# Exploring a minibinder against a cyanovirin-N domain protein

The target is a cyanovirin-N domain-containing protein from an unclassified Rotaria, and the sequence used here may be just one domain of it.

Target sequence: MSGFDRSSRDISLNGTILRATCKQADGTTDSHATLDLNSCIANINGKLVPRSGGNFAASCSQIRLHGTILSCMANGIDGNEVPAQINLSNFIANTDGELVPSE

The binder is a helical miniprotein of 94 residues.

Starting design: SEKEKKKRLKEIQKKLEKLLKKFEKLYEEADEDAKEFLYMVIFYSEALIEYIENGKNSIQTILTMLDNLEVLIDQLPEYKEAFEKIKKEAEELQ

Predicted starting complex, target first:
């Protein structure tokens, strides 16, 4: 189940590393979790998609996080950069204090 | 024809401009957190409108930009139906 932000706080981005203080399954214990977004996001012709090992940052610049929306300028199909974004809440879950992408 | 395609892209551009005005109005009324999100919606809308205006007009690029903007529109459900209509009109030009 995605929606890591429903049980996490202090959500931030350092480079491509997503950081959050995630509540464990017991509902009381906090974990300082990280996830390298290069491991789970690809840029496919200017569109950011969930993909294991996608390495999106190799073809993106100006990578920013706004709430749970990751944004960048992504290399598109004809060599043009296009603004692109992906909502991390749609595919990243807090699973017992760990940030876990779901494909 | 190229002339008909360009005419239909101008119509799509005008619909996007109408949506952009609505987003700008939301921005004016929003709190600080909502303003940051709406700035992104406005910026991406403007980028798409500018792309169409400049006449480069790759339908694949326009559809990619619409798909990217849709990620943001998902947070604005009252505008989703109007946005989907614009996407369908653009898809017809493929």
């Amino acid at each position: 189940m995605s929606g890591f932000d429903r049980s996490s706080r202090d959500i931030s981005l350092n480079g491509t590393i997503l950081r959050a203080t995630c509540k464990q399954a017991d509902g009381t214990t906090d974990s300082h979790a990280t996830l390298d977004l290069n491991s789970c996001i690809a840029n496919i012709n200017g569109k950011l998609v969930p993909r294991s090992g996608g390495n999106f940052a190799a073809s993106c610049s100006q990578i920013r996080l706004h709430g749970t929306i990751l944004s960048c300028m992504a290399n598109g199909i004809d060599g043009n950069e296009v603004p692109a974004q992906i909502n991390l809440s749609n595919f990243i879950a807090n699973t017992d204090g760990e940030l876990v992408p779901s494909e | 024809s190229e002339k008909e395609k360009k005419k239909r892209l101008k119509e799509i551009q005008k619909k996007l401009e109408k949506l952009l005005k609505k987003f700008e109005k939301l921005y004016e009324e929003a709190d600080e957190d909502a303003k940051e999100f709406l700035y992104m919606v406005i910026f991406y809308s403007e980028a798409l409108i500018e792309y169409i205006e400049n006449g480069k007009n790759s339908i694949q690029t326009i559809l990619t930009m619409l798909d990217n903007l849709e990620v943001l529109i998902d947070q604005l459900p009252e505008y989703k139906e109007a946005f989907e209509k614009i996407k369908k009109e653009a898809e017809e030009l493929q």

The target's site is mostly strand, comprising K47, H66, I69, S71, M73, N80 and the stretch from V82 to N87. Its loops add N45, G46, I77 and D78.

Every structure and outcome here is a computed prediction, and none comes from a laboratory measurement. Each round makes one change to the binder and compares the result with the current lead, the best design up to that point. The first lead is the starting design, which the modelling cannot place on the target with confidence.

## Round 1: Y to H at position 39

Changing Y to H at position 39, in the binder's second helix, improves predicted binding. The design can now be placed on the target, yet H39 makes no consistent contact with it. Any benefit of the smaller, more polar ring may be indirect, and the contacts do not explain it. This variant becomes the current lead.

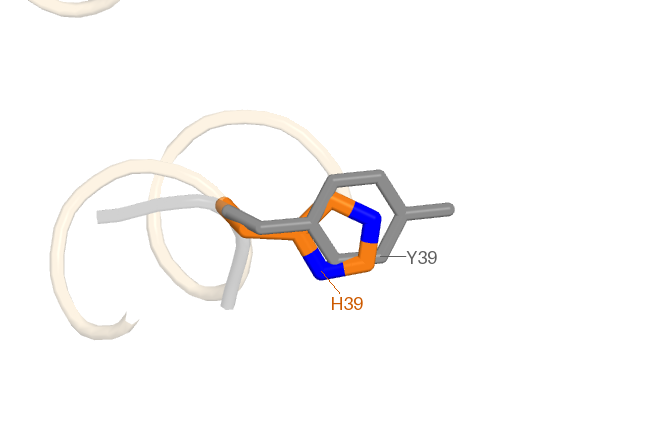
Y to H at binder position 39, with the old side chain gray and the new one orange; target residues, blue in these close-ups, are too distant to appear. Throughout, dashed lines are the polar contacts of just the one model drawn; the text counts only contacts that most of the models share.

## Round 2: N to K at position 68

N to K at position 68, in the third helix, is predicted to destabilize the complex greatly. In the lead, N68 hydrogen-bonds to the target's backbone at G46 and P83, rests against A84 and forms a backbone hydrogen bond with Q85. With lysine, no reliable binding arrangement emerges. Asparagine's short amide can both donate and accept hydrogen bonds, and a long, charged side chain probably cannot fit the same spot. N68 stays.

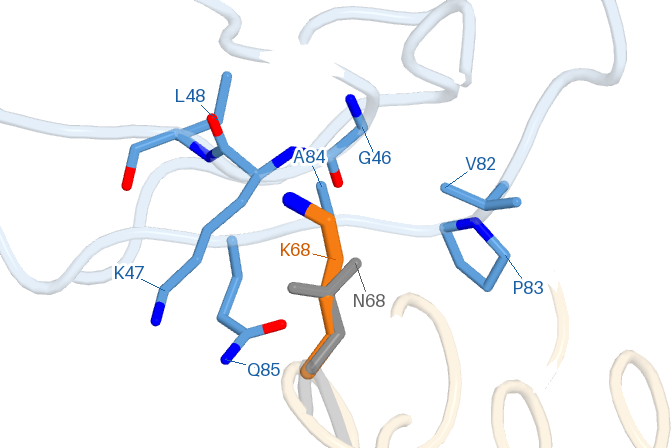
N to K at binder position 68, laid onto the earlier design's pose, with target G46, K47, L48 and V82 to Q85.

## Round 3: M to F at position 40

With M to F at position 40, the design is inferior by the score. M40, in the second helix, lies against the target's I69, whereas the variant's placement is uncertain. Both side chains are hydrophobic, so shape is the likely difference: methionine can bend around a neighbour in ways a rigid ring cannot. The lead keeps M40.

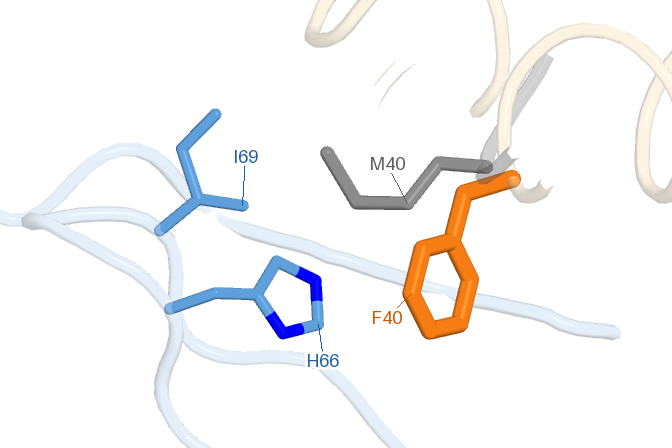
M to F at binder position 40, beside target H66 and I69.

## Round 4: L to N at position 72

Predicted binding is reduced by L to N at position 72. This third-helix leucine sits against the target's Q85, and without it the binder has no well-defined position. Although Q85 has a polar tip, its carbon stem offers a surface that a smaller, polar asparagine may cover poorly. The change is dropped.

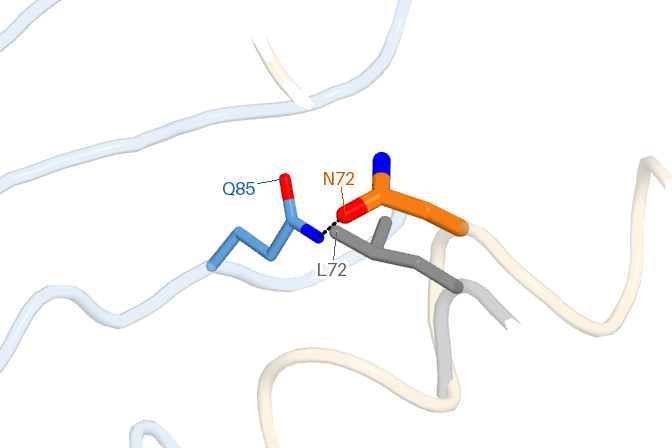
L to N at binder position 72, beside target Q85.

## Round 5: E to G at position 36

E to G at position 36 is predicted to destabilize the complex. From the second helix, E36 hydrogen-bonds to the target's H66, while the glycine variant cannot be placed reliably. Glycine removes the side chain and also tends to loosen helices, and either effect could be responsible. E36 is retained.

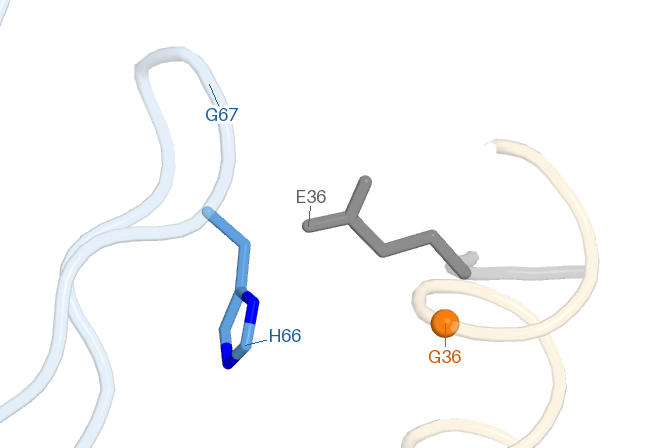
E to G at binder position 36, near target H66 and G67.

## Round 6: Y to R at position 44

Y to R at position 44 gives a design that is far inferior by the score. Y44, in the second helix, lies across the target's P83, A84 and Q85, hydrogen-bonding to Q85 and to the backbone of A84. With arginine, the predicted docking becomes uncertain. Arginine has hydrogen-bond donors to spare, but its length and charge may suit this uncharged stretch of strand badly. The lead stands.

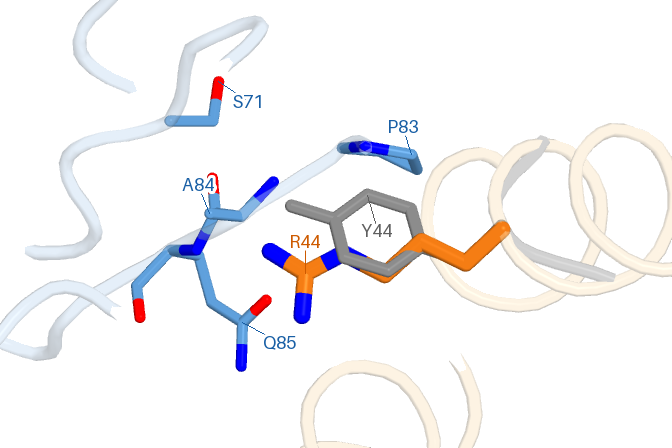
Y to R at binder position 44, laid onto the earlier design's pose, with target S71, P83, A84 and Q85.

## Round 7: T to Q at position 64

After T to Q at position 64, predicted binding is sharply reduced. T64, in the third helix, nestles against the target's G46, and the variant finds no dependable way to sit on the target. Because glycine has no side chain, a partner can come very close to its backbone. Compact threonine probably fits where the longer glutamine does not, and T64 is kept.

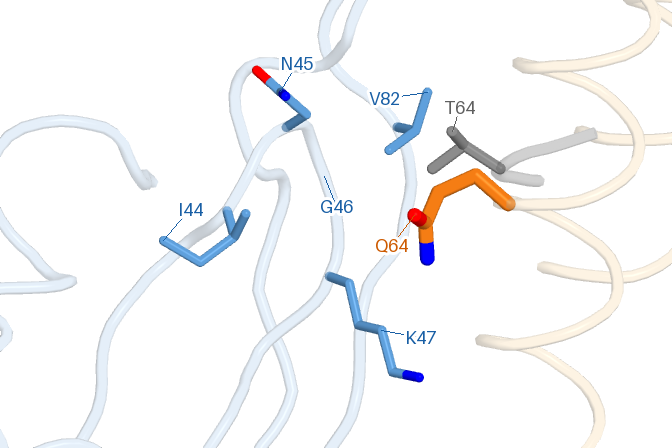
T to Q at binder position 64, with target I44 to K47 and V82.

## Round 8: Y to N at position 44

Y to N at position 44 is predicted to stabilize the complex greatly. N44 keeps the tyrosine's contact with the target's P83 and its hydrogen bond to Q85, but gives up the contacts with A84. Elsewhere, the binder's E36 and F37 now press against the target's H66, and its V71 meets the target's I86.

A plausible reading is that a short polar residue lets both helices settle better against the target, which neither bulky tyrosine nor long arginine allows. A residue can thus lose contacts of its own while the interface gains. The design carrying H39 and N44 becomes the current lead.

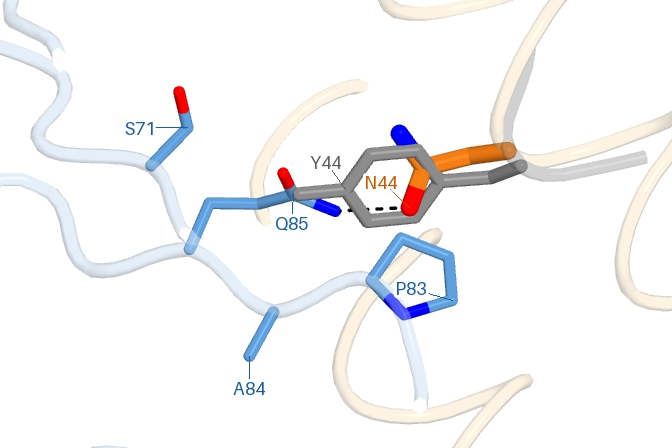
Y to N at binder position 44, with target S71, P83, A84 and Q85.

## Round 9: S to N at position 58

S to N at position 58 leaves predicted binding essentially unchanged. In this binder loop, serine and asparagine alike only graze the target's D78. The binder's N68 adds a close contact with the target's P83, without evident benefit. One small polar residue seems as good as another at this edge, and S58 remains.

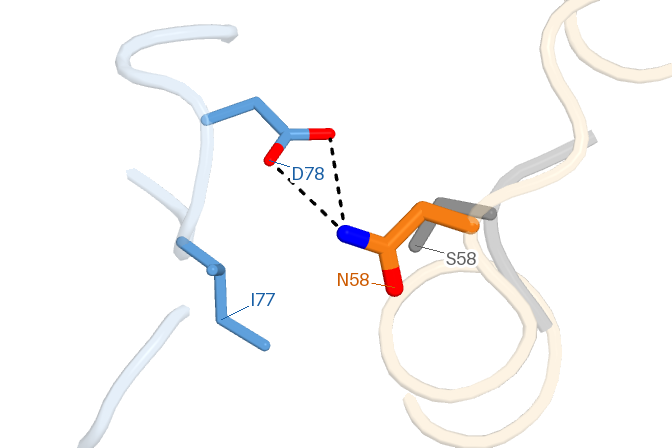
S to N at binder position 58, near target I77 and D78.

## Round 10: E to Q at position 36

With E to Q at position 36, the design is about level by the score. Glutamine rests against the target's H66 just as glutamate does in the current lead. The two have similar shapes, so the negative charge appears dispensable. Together with the glycine result, this suggests that reach or helix support matters more. The lead keeps E36.

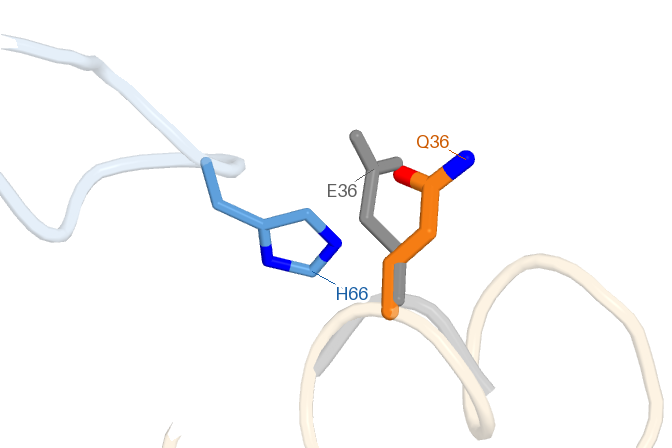
E to Q at binder position 36, beside target H66.

## Round 11: S to A at position 45

Predicted binding is virtually unchanged by S to A at position 45. Neither side chain makes lasting contact with the target from this spot in the second helix. Alanine generally favors helices, but no advantage shows here, and the change is not carried forward.

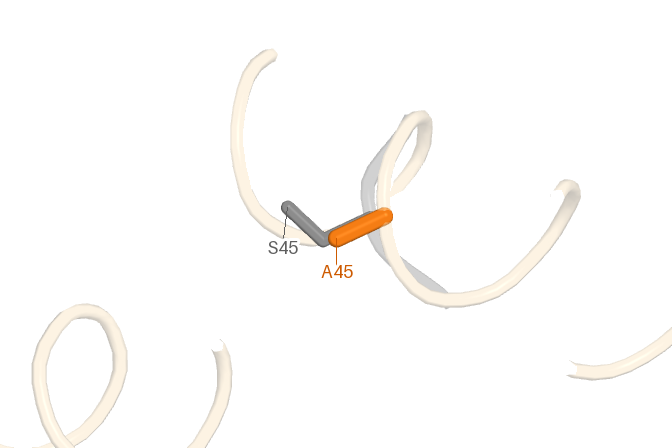
S to A at binder position 45, with no target residue near enough to draw.

## Round 12: L to H at position 72

L to H at position 72 is predicted to destabilize the complex severely. In the current lead, L72 touches both I69 and Q85 of the target. Histidine stays against Q85 and adds a hydrogen bond to it, but loses I69, while the binder's F37 parts from the target's H66. The new bond apparently cannot repay the lost nonpolar contact and the wider disturbance. L72 stays.

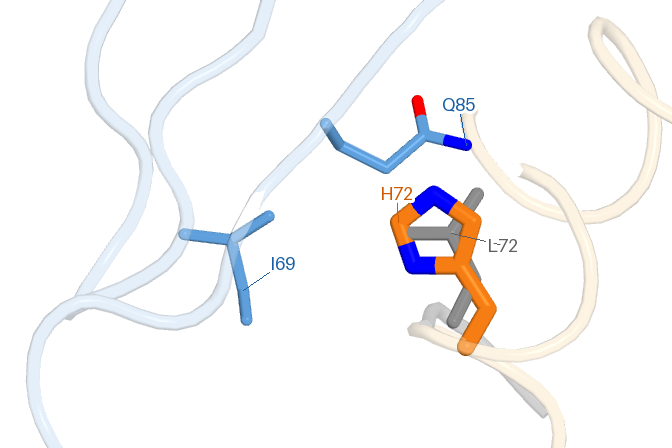
L to H at binder position 72, with target I69 and Q85.

## Round 13: N to Y at position 68

The variant with N to Y at position 68 is far inferior by the score. N68 still ties together the target's G46, P83, A84 and Q85, whereas tyrosine leaves the binder's position unresolved. Lysine and tyrosine differ chemically, but both are larger than asparagine, which suggests a tight space with exacting hydrogen-bond geometry. The change is set aside.

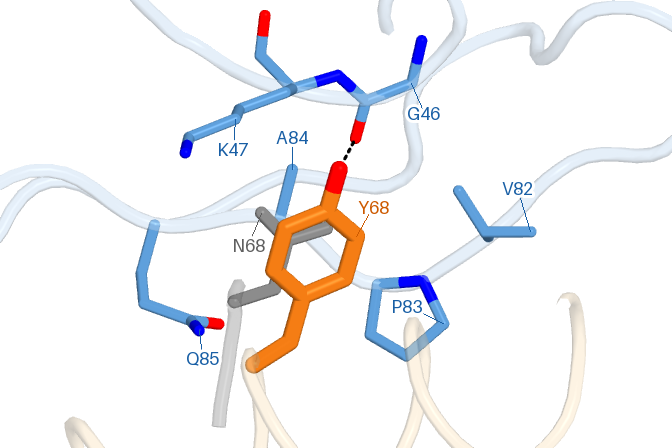
N to Y at binder position 68, with target G46, K47 and V82 to Q85.

## Round 14: S to F at position 58

S to F at position 58 is predicted neither to stabilize nor to destabilize the complex appreciably. Where serine only brushes the target's D78, phenylalanine lies against both I77 and D78. Contact between loops at the rim may be too exposed or mobile to add much. The lead retains S58.

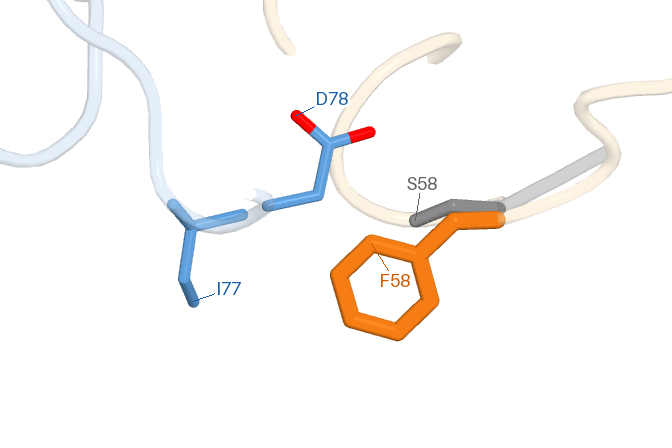
S to F at binder position 58, beside target I77 and D78.

## Round 15: A to W at position 47

For A to W at position 47, predicted binding is about the same. A47, in the second helix, touches the target's P83. Tryptophan keeps that contact, reaches the target's M73 and hydrogen-bonds to its backbone at E81. There seems to be room for a large ring, but the contacts do not explain why it brings no gain. A47 is kept.

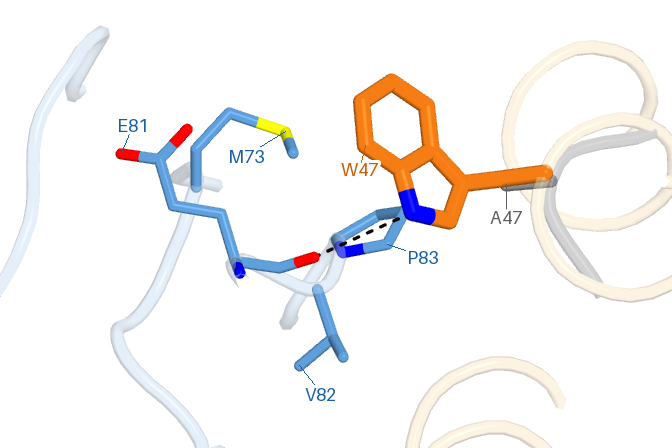
A to W at binder position 47, with target M73, E81, V82 and P83.

## Round 16: K to N at position 56

K to N at position 56 produces a near tie by the score. This loop lysine makes only glancing contact with the target's N80, and the shorter asparagine has no persistent partner. So marginal a contact probably contributes little. The lead is unaltered.

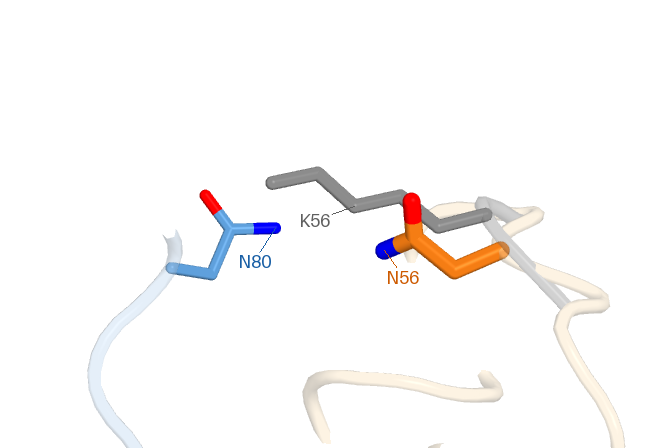
K to N at binder position 56, near target N80.

## Round 17: L to F at position 72

L to F at position 72 reduces predicted binding. Like leucine, phenylalanine contacts the target's I69 and Q85, but the binder's F37 loses the target's H66 and its V71 loses the target's I86. The larger ring may nudge the helices out of place. With asparagine and histidine also inferior, this position seems to need leucine's shape as well as its nonpolar character. L72 remains.

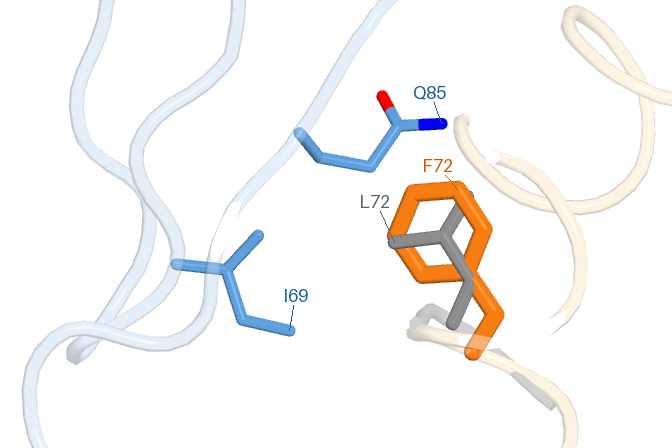
L to F at binder position 72, with target I69 and Q85.

## The final design

The best design overall is the one from round 8, carrying Y to H at position 39 and Y to N at position 44. It is far superior to the start by the score, and its interface is predicted with confidence.

Final sequence: SEKEKKKRLKEIQKKLEKLLKKFEKLYEEADEDAKEFLHMVIFNSEALIEYIENGKNSIQTILTMLDNLEVLIDQLPEYKEAFEKIKKEAEELQ

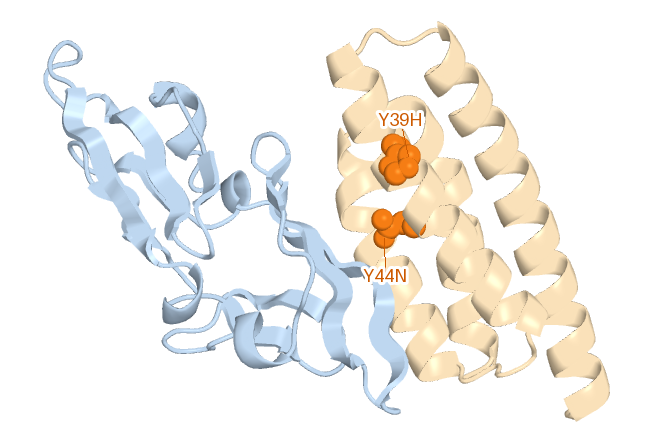
The whole final complex, with the target pale blue, the binder pale orange and the side chains that differ from the start shown as orange spheres.

## What this target wants from a binder

The predictions favor two helices that fit closely around the target's strand from V82 to I86. On the third helix, they favor asparagine at 68 to hydrogen-bond with the target's backbone, compact threonine at 64 against the target's G46 and K47, and leucine at 72 against its I69 and Q85.

On the second helix, they favor short, polar asparagine at 44, meeting the target's P83 and Q85. Flexible methionine at 40 and either glutamate or glutamine at 36 suit the region around the target's H66. Histidine is preferred to tyrosine at 39, for reasons that remain unclear.

Other binder residues complete the modelled interface but are never varied, so their importance is untested. F37 meets the target's H66, F43 its M73 and P83, M65 its V82, and V71 its Q85 and I86, while D67 forms a salt bridge with its K47.

The predictions disfavor larger side chains at binder positions 64 and 68, tyrosine or arginine at 44, phenylalanine at 40, polar or aromatic replacements at 72, and glycine at 36. The changes tried at 45, 47, 56 and 58 make little difference, even when they add contacts. Overall, they favor a good fit at the centre of the site over extra contact at its edges.